Interviewer: The target is a stress responsive protein from Bacteroidota, possibly a single domain of it: MIKHIVMMRLVELDIREKESQRRLIKEKLEALQGVVPSLISMEVGLNTSDRDVAFDLVLVSTFKDEAGLEAYRLHPEHVLVLNFLRSLVKETAVTDYYLD

The starting minibinder is: SNSDEYYEKIKKILKEYVDNGYIKNPAKTAEIIEKMSDEEFKEEFSSFIKEVGGDDAKLVKELLIEVLKELLESDVFSQ

Folding the sequences together gives this model.
Amino acid sequence: MIKHIVMMRLVELDIREKESQRRLIKEKLEALQGVVPSLISMEVGLNTSDRDVAFDLVLVSTFKDEAGLEAYRLHPEHVLVLNFLRSLVKETAVTDYYLD
Amino acid sequence: SNSDEYYEKIKKILKEYVDNGYIKNPAKTAEIIEKMSDEEFKEEFSSFIKEVGGDDAKLVKELLIEVLKELLESDVFSQ
């Protein structure tokens, strides 16, 4: 199995808009569970750290294998979420790793 | 033919994905899909096959691989 972890830093937004957009991103990403066949789990966490290095949110997902992760990347419903994110996310950090 | 119609639809979809940065390494994507059985591809890519407008999973798989390799020739976005 593969863990797919993506941290996201949002563009400059006022505090209320940032909170609203983070919640909407969480809803859209987590709604993919049960839609993408190979997506075993999807959890989106909203950052509570006040450190300067902290990102604004993180997705933590699990896939069956490399083929399943690739099917997710090309999945039309996932691409709709990416289209929504393009104007909101200024920086991403990604870690993918195999589970033993 | 239906083959030409599917090819053009796949080409349009994948060009949009590459232009938006959703596919960074078309050669790698093609390699992963090539290793899938036809049955595995049909199950995992069922929504993509439906988006193309076809029900011939084997043909869509072959054309998807073909288009991915062509995008490598026209633009290199590898990281």

Designer: All structures and binding effects here are computed, and none has been tested experimentally.

Interviewer: The first variant changes binder tyrosine 17 to tryptophan, tyrosine 22 to serine, isoleucine 23 to tyrosine and phenylalanine 45 to asparagine. Tyr17, Ile23 and Phe45 gather around the target's Leu74, while Tyr22 lies against its Val79, Leu82 and Arg86. Is this likely to make the binder stickier?

Designer: No, it is predicted to be far less sticky, with no reliable placement on the target. Reshaping so many hydrophobic contacts probably spoils the fit, though no single edit can be blamed.

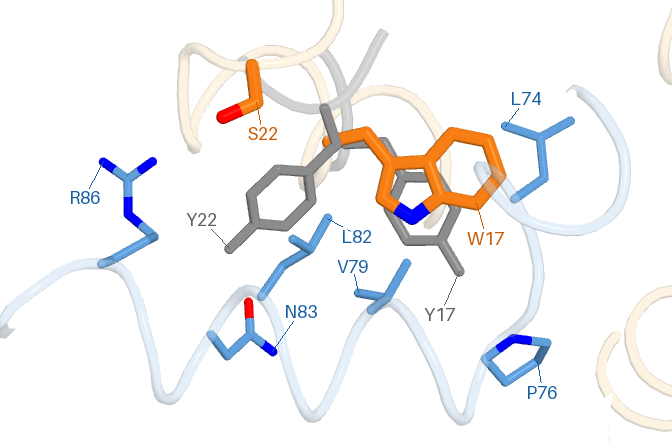
Tyrosine 22 to serine and tyrosine 17 to tryptophan, overlaid on the earlier pose near target Leu74, Val79 and Leu82, with old side chains gray, new ones orange and target residues blue. Only one of the repeated predictions is pictured each time, with dashes for its possible hydrogen bonds; some don't hold up in repeat predictions, and the text doesn't count them.

Interviewer: Thr29, in the binder's second helix, rests against the target's Glu70 and hydrogen-bonds to it. Suppose we change threonine 29 to phenylalanine. What happens to binding?

Designer: It would probably weaken greatly, and no dependable pose emerges. I infer that a bulky ring with no hydroxyl is a poor neighbor for that carboxylate.

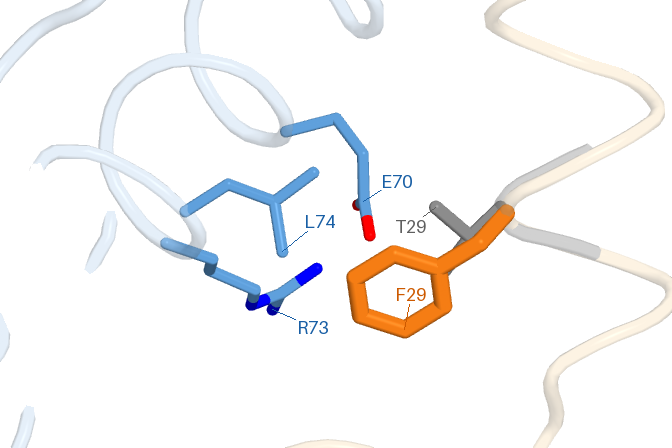
Threonine 29 to phenylalanine, overlaid on the earlier pose near target Glu70, Arg73 and Leu74.

Interviewer: The binder's loop residue Tyr22 also hydrogen-bonds to the target's Asn83 and Leu82 backbone. Should tyrosine 22 to leucine bind worse than the current lead, still the starting design?

Designer: Yes, far worse by prediction. Leucine still meets the target's Val79 and Leu82, but gives up Arg86 and the hydrogen bonds. The likely trouble is that it gains nothing in exchange.

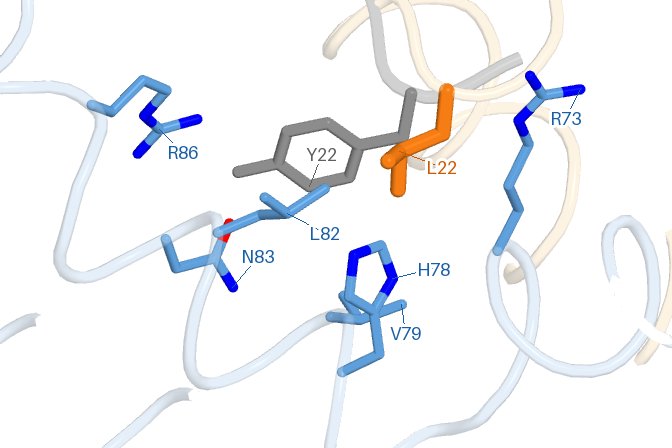
Tyrosine 22 to leucine, with target Val79, Leu82, Asn83 and Arg86.

Interviewer: Ser47, in the binder's third helix, touches and hydrogen-bonds to the target's His75. Is the serine 47 to glycine version a better binder?

Designer: Yes, it is predicted to be better, and it becomes the current lead. Glycine only grazes the target's His75 and Pro76, so contacts don't explain the gain. Perhaps removing the side chain lets the helix settle more comfortably.

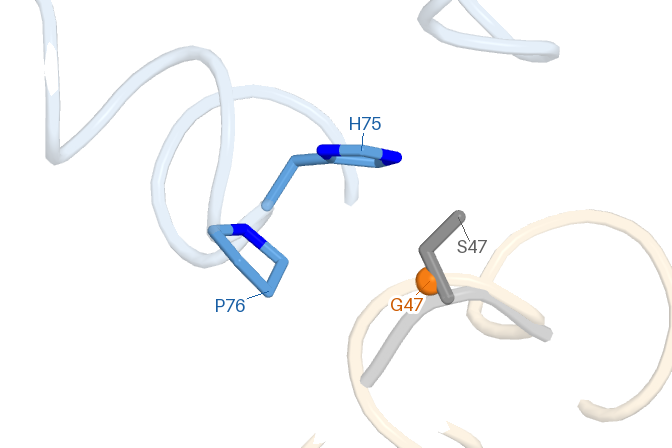
Serine 47 to glycine, with target His75 and Pro76.

Interviewer: Glu44, on the same helix, touches the target's Ser38 and hydrogen-bonds to its backbone. Briefly: glutamate 44 to tryptophan, and binding?

Designer: It improves in the prediction, so the edit is carried forward. The broad indole spreads over the target's Pro37, Ser38, Lys64, Asp65, Ala67 and Gly68. Burying that surface probably outweighs the lost hydrogen bond, and the small alanine and glycine leave room for a ring.

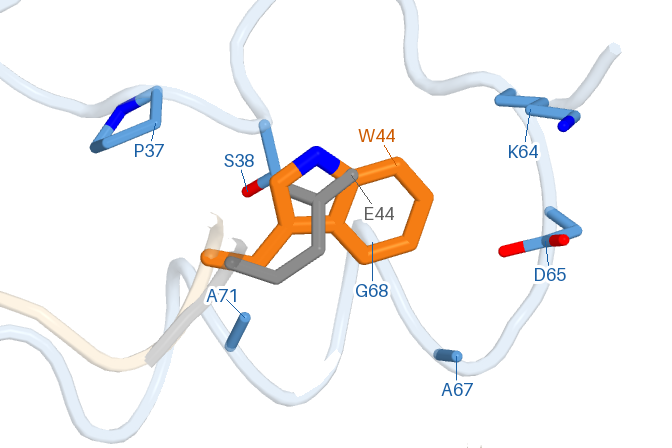
Glutamate 44 to tryptophan, with target Pro37, Ser38, Lys64, Asp65, Ala67 and Gly68.

Interviewer: Ile32, in the binder's second helix, sits against the target's Glu66, Ala67 and Glu70. Is isoleucine 32 to tyrosine likely to make it stickier?

Designer: No, likely much less sticky. Tyrosine keeps both glutamates but loses Ala67, while the binder's Trp44 trades the target's Asp65 for Ala71. The ring seems unable to nestle where isoleucine does.

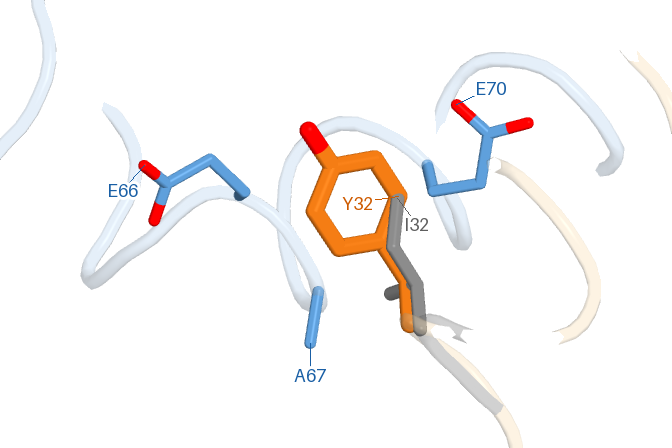
Isoleucine 32 to tyrosine, with target Glu66, Ala67 and Glu70.

Interviewer: In the current lead, Tyr22 contacts the target's Val79 and Leu82 and hydrogen-bonds to Asn83. Suppose we change tyrosine 22 to isoleucine. What happens?

Designer: Probably little change at all, and the lead stays. Isoleucine keeps the target's Val79 and Leu82 and adds Arg73, which may offset the lost hydrogen bonds. Those bonds therefore look dispensable, and given leucine's result, shape seems to matter.

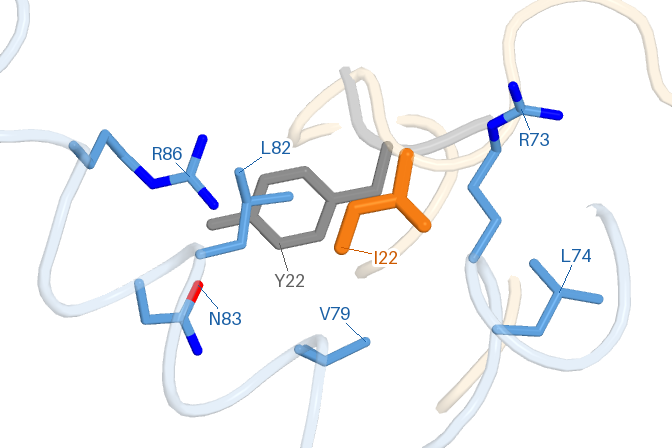
Tyrosine 22 to isoleucine, with target Arg73, Val79, Leu82 and Asn83.

Interviewer: Now take tyrosine 17 to histidine, glutamate 43 to proline, serine 46 to arginine and glycine 47 to alanine. Tyr17, in the first helix, contacts the target's Leu74 and Val79 and hydrogen-bonds to the Leu74 backbone. Glu43 and Ser46 brush the target's Pro37, and Gly47 its His75 and Pro76. Should this bind worse than the current lead?

Designer: Yes, it is expected to be far worse, and its position on the target is uncertain. Histidine may fall short of tyrosine's reach, and proline can disrupt a helix, but the effects can't be separated.

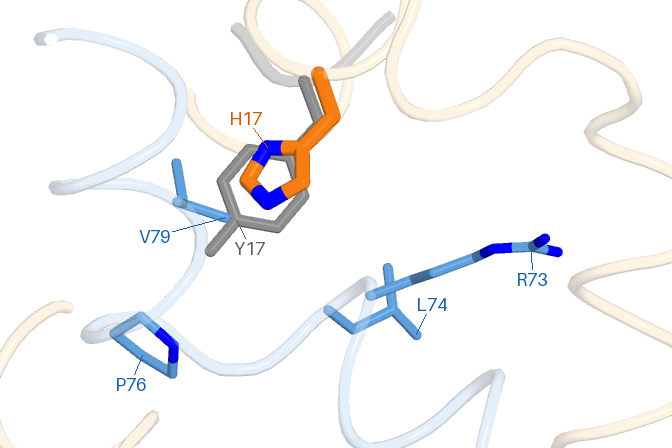
Tyrosine 17 to histidine, with target Leu74, Pro76 and Val79.

Interviewer: Phe48, in the third helix, only skims the target's Leu74 and Pro76. Is the phenylalanine 48 to leucine version a better binder?

Designer: No, they're predicted to be on par, so phenylalanine stays. Leucine rests against the target's Pro76, and this peripheral spot apparently accepts either hydrophobic side chain.

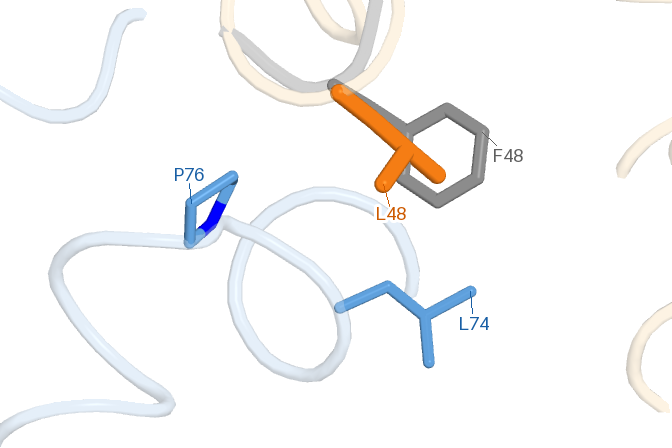
Phenylalanine 48 to leucine, with target Leu74 and Pro76.

Interviewer: The binder's loop residue Ile23 leans on the target's Leu74. Briefly: isoleucine 23 to phenylalanine?

Designer: It severely impairs predicted binding, leaving no trustworthy pose. The space beside the target's Leu74 is probably too tight for a rigid ring.

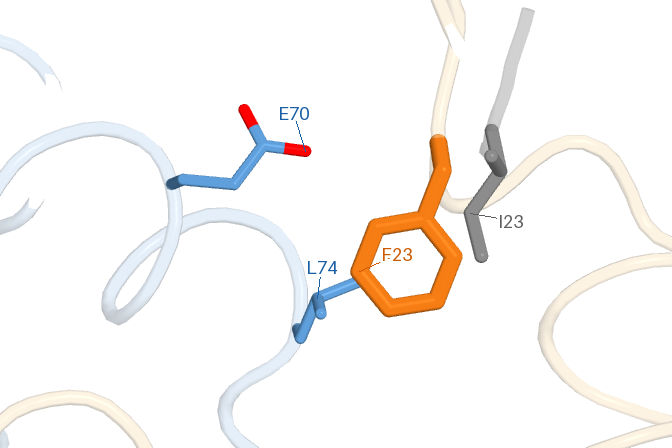
Isoleucine 23 to phenylalanine, overlaid on the earlier pose near target Glu70 and Leu74.

Interviewer: Tyrosine 22 to phenylalanine keeps the ring that lies on the target's Val79 and Leu82, minus the hydroxyl beside Asn83. Is it likely to be stickier?

Designer: No, likely far less sticky, and the complex is not modeled with any certainty. A ring here may need its hydroxyl as an anchor, although isoleucine manages without one.

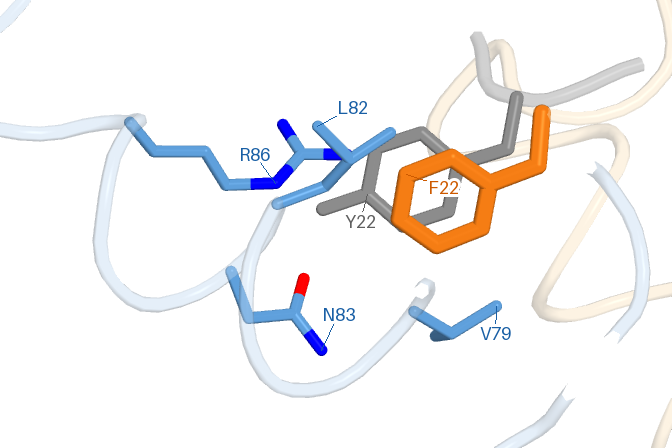
Tyrosine 22 to phenylalanine, with target Val79, Leu82, Asn83 and Arg86.

Interviewer: Suppose we change tyrosine 22 to methionine, against those same target residues. What happens to binding?

Designer: It would probably weaken sharply. Like leucine, methionine holds the target's Val79 and Leu82 with nothing to replace the Asn83 bonds. Hydrophobic contact with that pair alone seems insufficient.

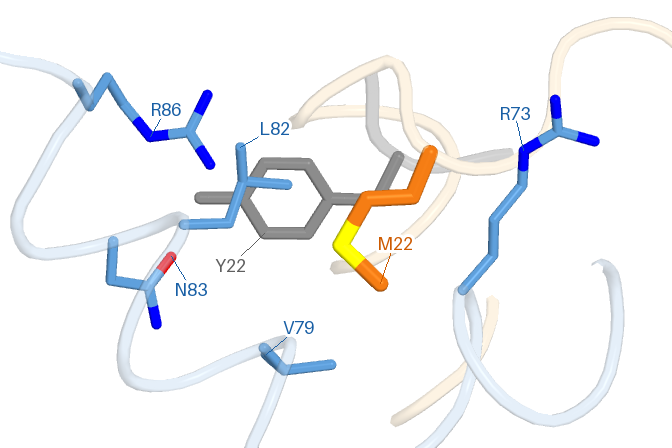
Tyrosine 22 to methionine, with target Val79, Leu82 and Asn83.

Interviewer: Consider asparagine 20 to glutamine, lysine 28 to arginine, isoleucine 32 to asparagine and phenylalanine 45 to tryptophan. On the target, Asn20 touches Arg86, Lys28 forms a salt bridge with Glu66, Ile32 meets Glu66, Ala67 and Glu70, and Phe45 covers Ala71 and Leu74. Should this bind worse than the current lead?

Designer: Yes, far worse in the prediction. Gln20 hydrogen-bonds to the target's Arg86, and Arg28 and Trp45 keep their partners. However, Asn32 retains only Ala67, and the binder's Glu51 slips off the target's Pro76. Poorer packing at position 32 is a plausible cause, but it isn't isolated.

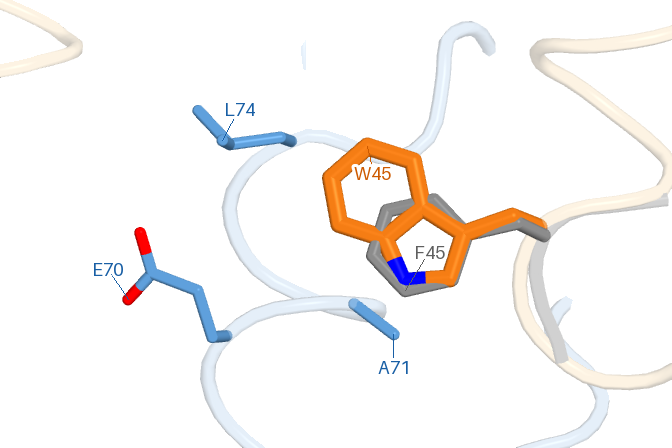
Phenylalanine 45 to tryptophan, with target Glu70, Ala71 and Leu74.

Interviewer: Another variant combines lysine 12 to glutamate, glutamate 40 to threonine, serine 46 to glutamate and glutamate 51 to leucine. Lys12 has no lasting target contact, Glu40 sits near the target's like-charged Asp65, Ser46 brushes its Pro37, and Glu51 rests on its Pro76. Is this a better binder?

Designer: Yes, it's predicted to be better and becomes the current lead. Glu46 lies against the target's Pro37 and hydrogen-bonds to His75, while Leu51 gives Pro76 a nonpolar partner. Glu12 and Thr40 make no steady target contact, but the charge clash is gone. The binder's Trp44 also exchanges the target's Asp65 for Ala71. Any of these could help, so the credit is shared.

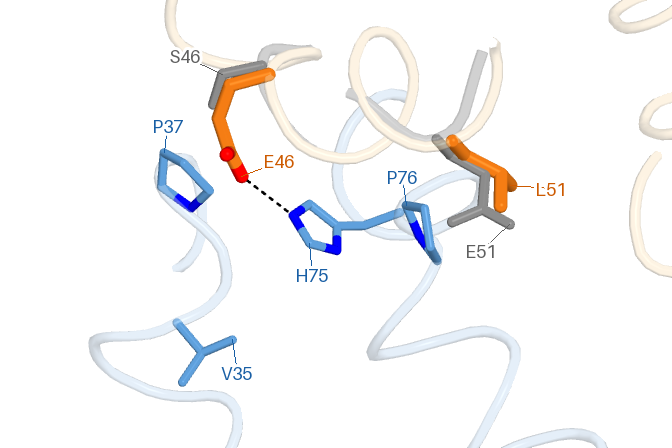
Serine 46 to glutamate and glutamate 51 to leucine, with target Pro37, His75 and Pro76.

Interviewer: Tyr22 still engages the target's Val79, Leu82 and Asn83. Briefly: tyrosine 22 to glycine?

Designer: It greatly impairs modeled binding. Glycine scarcely reaches the target's Arg73 and Leu82, and the binder's Glu46 loses its hydrogen bond to the target's His75. Emptying this site may loosen the wider interface.

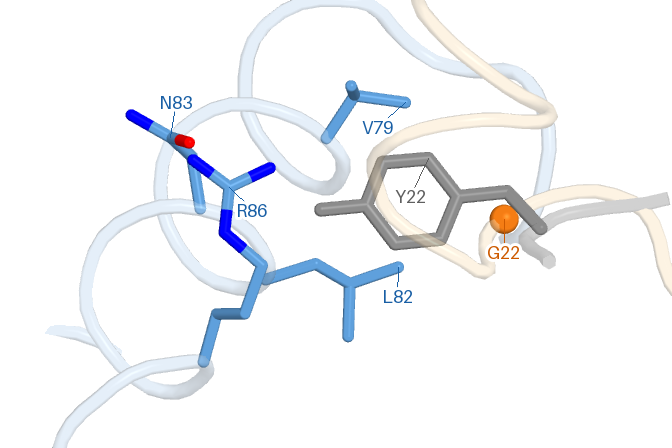
Tyrosine 22 to glycine, with target Val79, Leu82, Asn83 and Arg86.

Interviewer: Is isoleucine 23 to leucine, where the binder meets the target's Leu74, likely to make it stickier?

Designer: No, likely unchanged, so isoleucine stays. Leucine touches the target's Leu74 only lightly, but its similar size probably avoids the crowding a ring would cause.

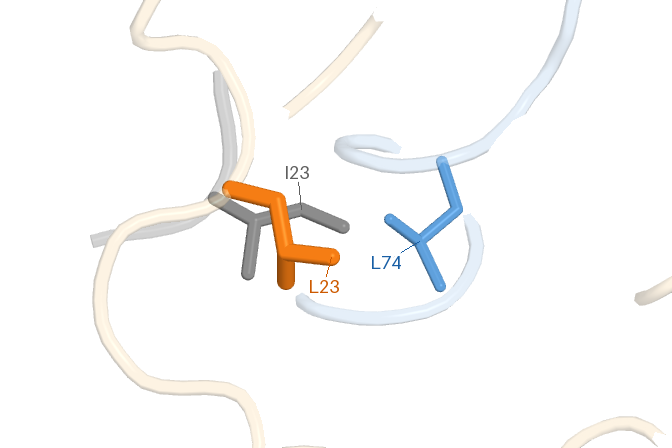
Isoleucine 23 to leucine, with target Leu74.

Interviewer: The binder's loop residue Lys24 has no consistent target contact. Suppose we change lysine 24 to histidine. What happens?

Designer: Probably little change at all, and the edit isn't kept. Histidine finds no steady partner either, which likely explains why.

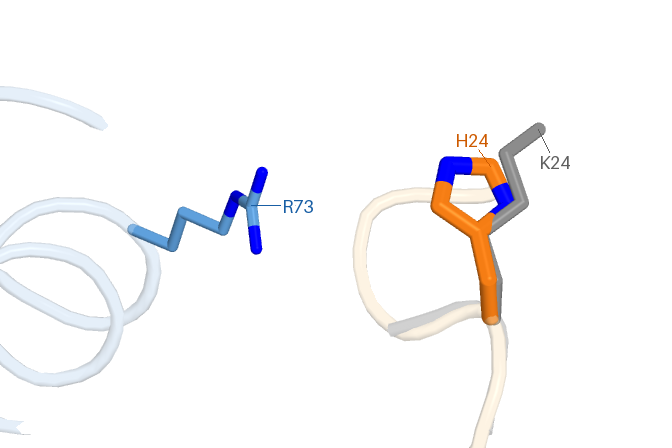
Lysine 24 to histidine, with target Arg73.

Interviewer: Which design comes out best overall?

Designer: The one carrying serine 47 to glycine, glutamate 44 to tryptophan, lysine 12 to glutamate, glutamate 40 to threonine, serine 46 to glutamate and glutamate 51 to leucine. It is predicted to bind far better than the start, with a confidently modeled interface.

Its sequence is: SNSDEYYEKIKEILKEYVDNGYIKNPAKTAEIIEKMSDETFKEWFEGFIKLVGGDDAKLVKELLIEVLKELLESDVFSQ

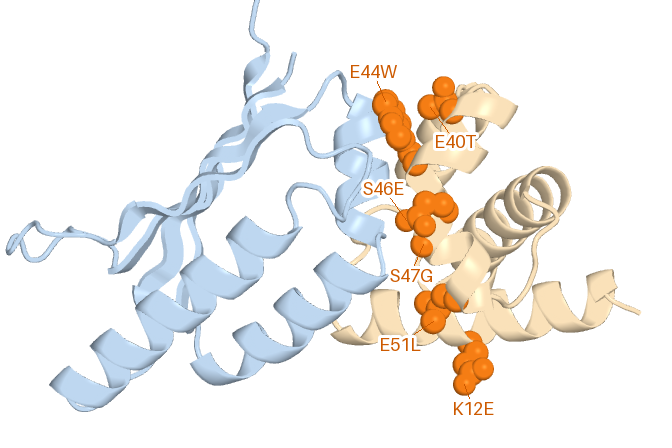
The whole final complex, with the target pale blue, the binder pale orange and side chains that differ from the start as orange spheres.

Interviewer: What does this target want from a binder?

Designer: The predictions favor a close hydrophobic fit around the target's Leu74, supplied by binder Tyr17, Phe45 and isoleucine or leucine at 23. Position 22 prefers tyrosine against the target's Val79, Leu82 and Asn83, with isoleucine the only tested substitute that holds up. Along the target's Glu66 to Glu70, the best design keeps Lys28 for a salt bridge, Thr29 for a hydrogen bond and Ile32 for packing.

On the binder's third helix, they favor a large tryptophan at 44, over the target's Pro37, Ala67 and Gly68, and glycine at 47. Thr40, Glu46 and Leu51 are supported only as a group with Glu12, suggesting no acid beside the target's Asp65, a hydrogen-bond partner for its His75 and a nonpolar cover for its Pro76. They argue against aromatic rings at binder positions 23, 29 and 32, and against leucine, methionine, phenylalanine or glycine at 22.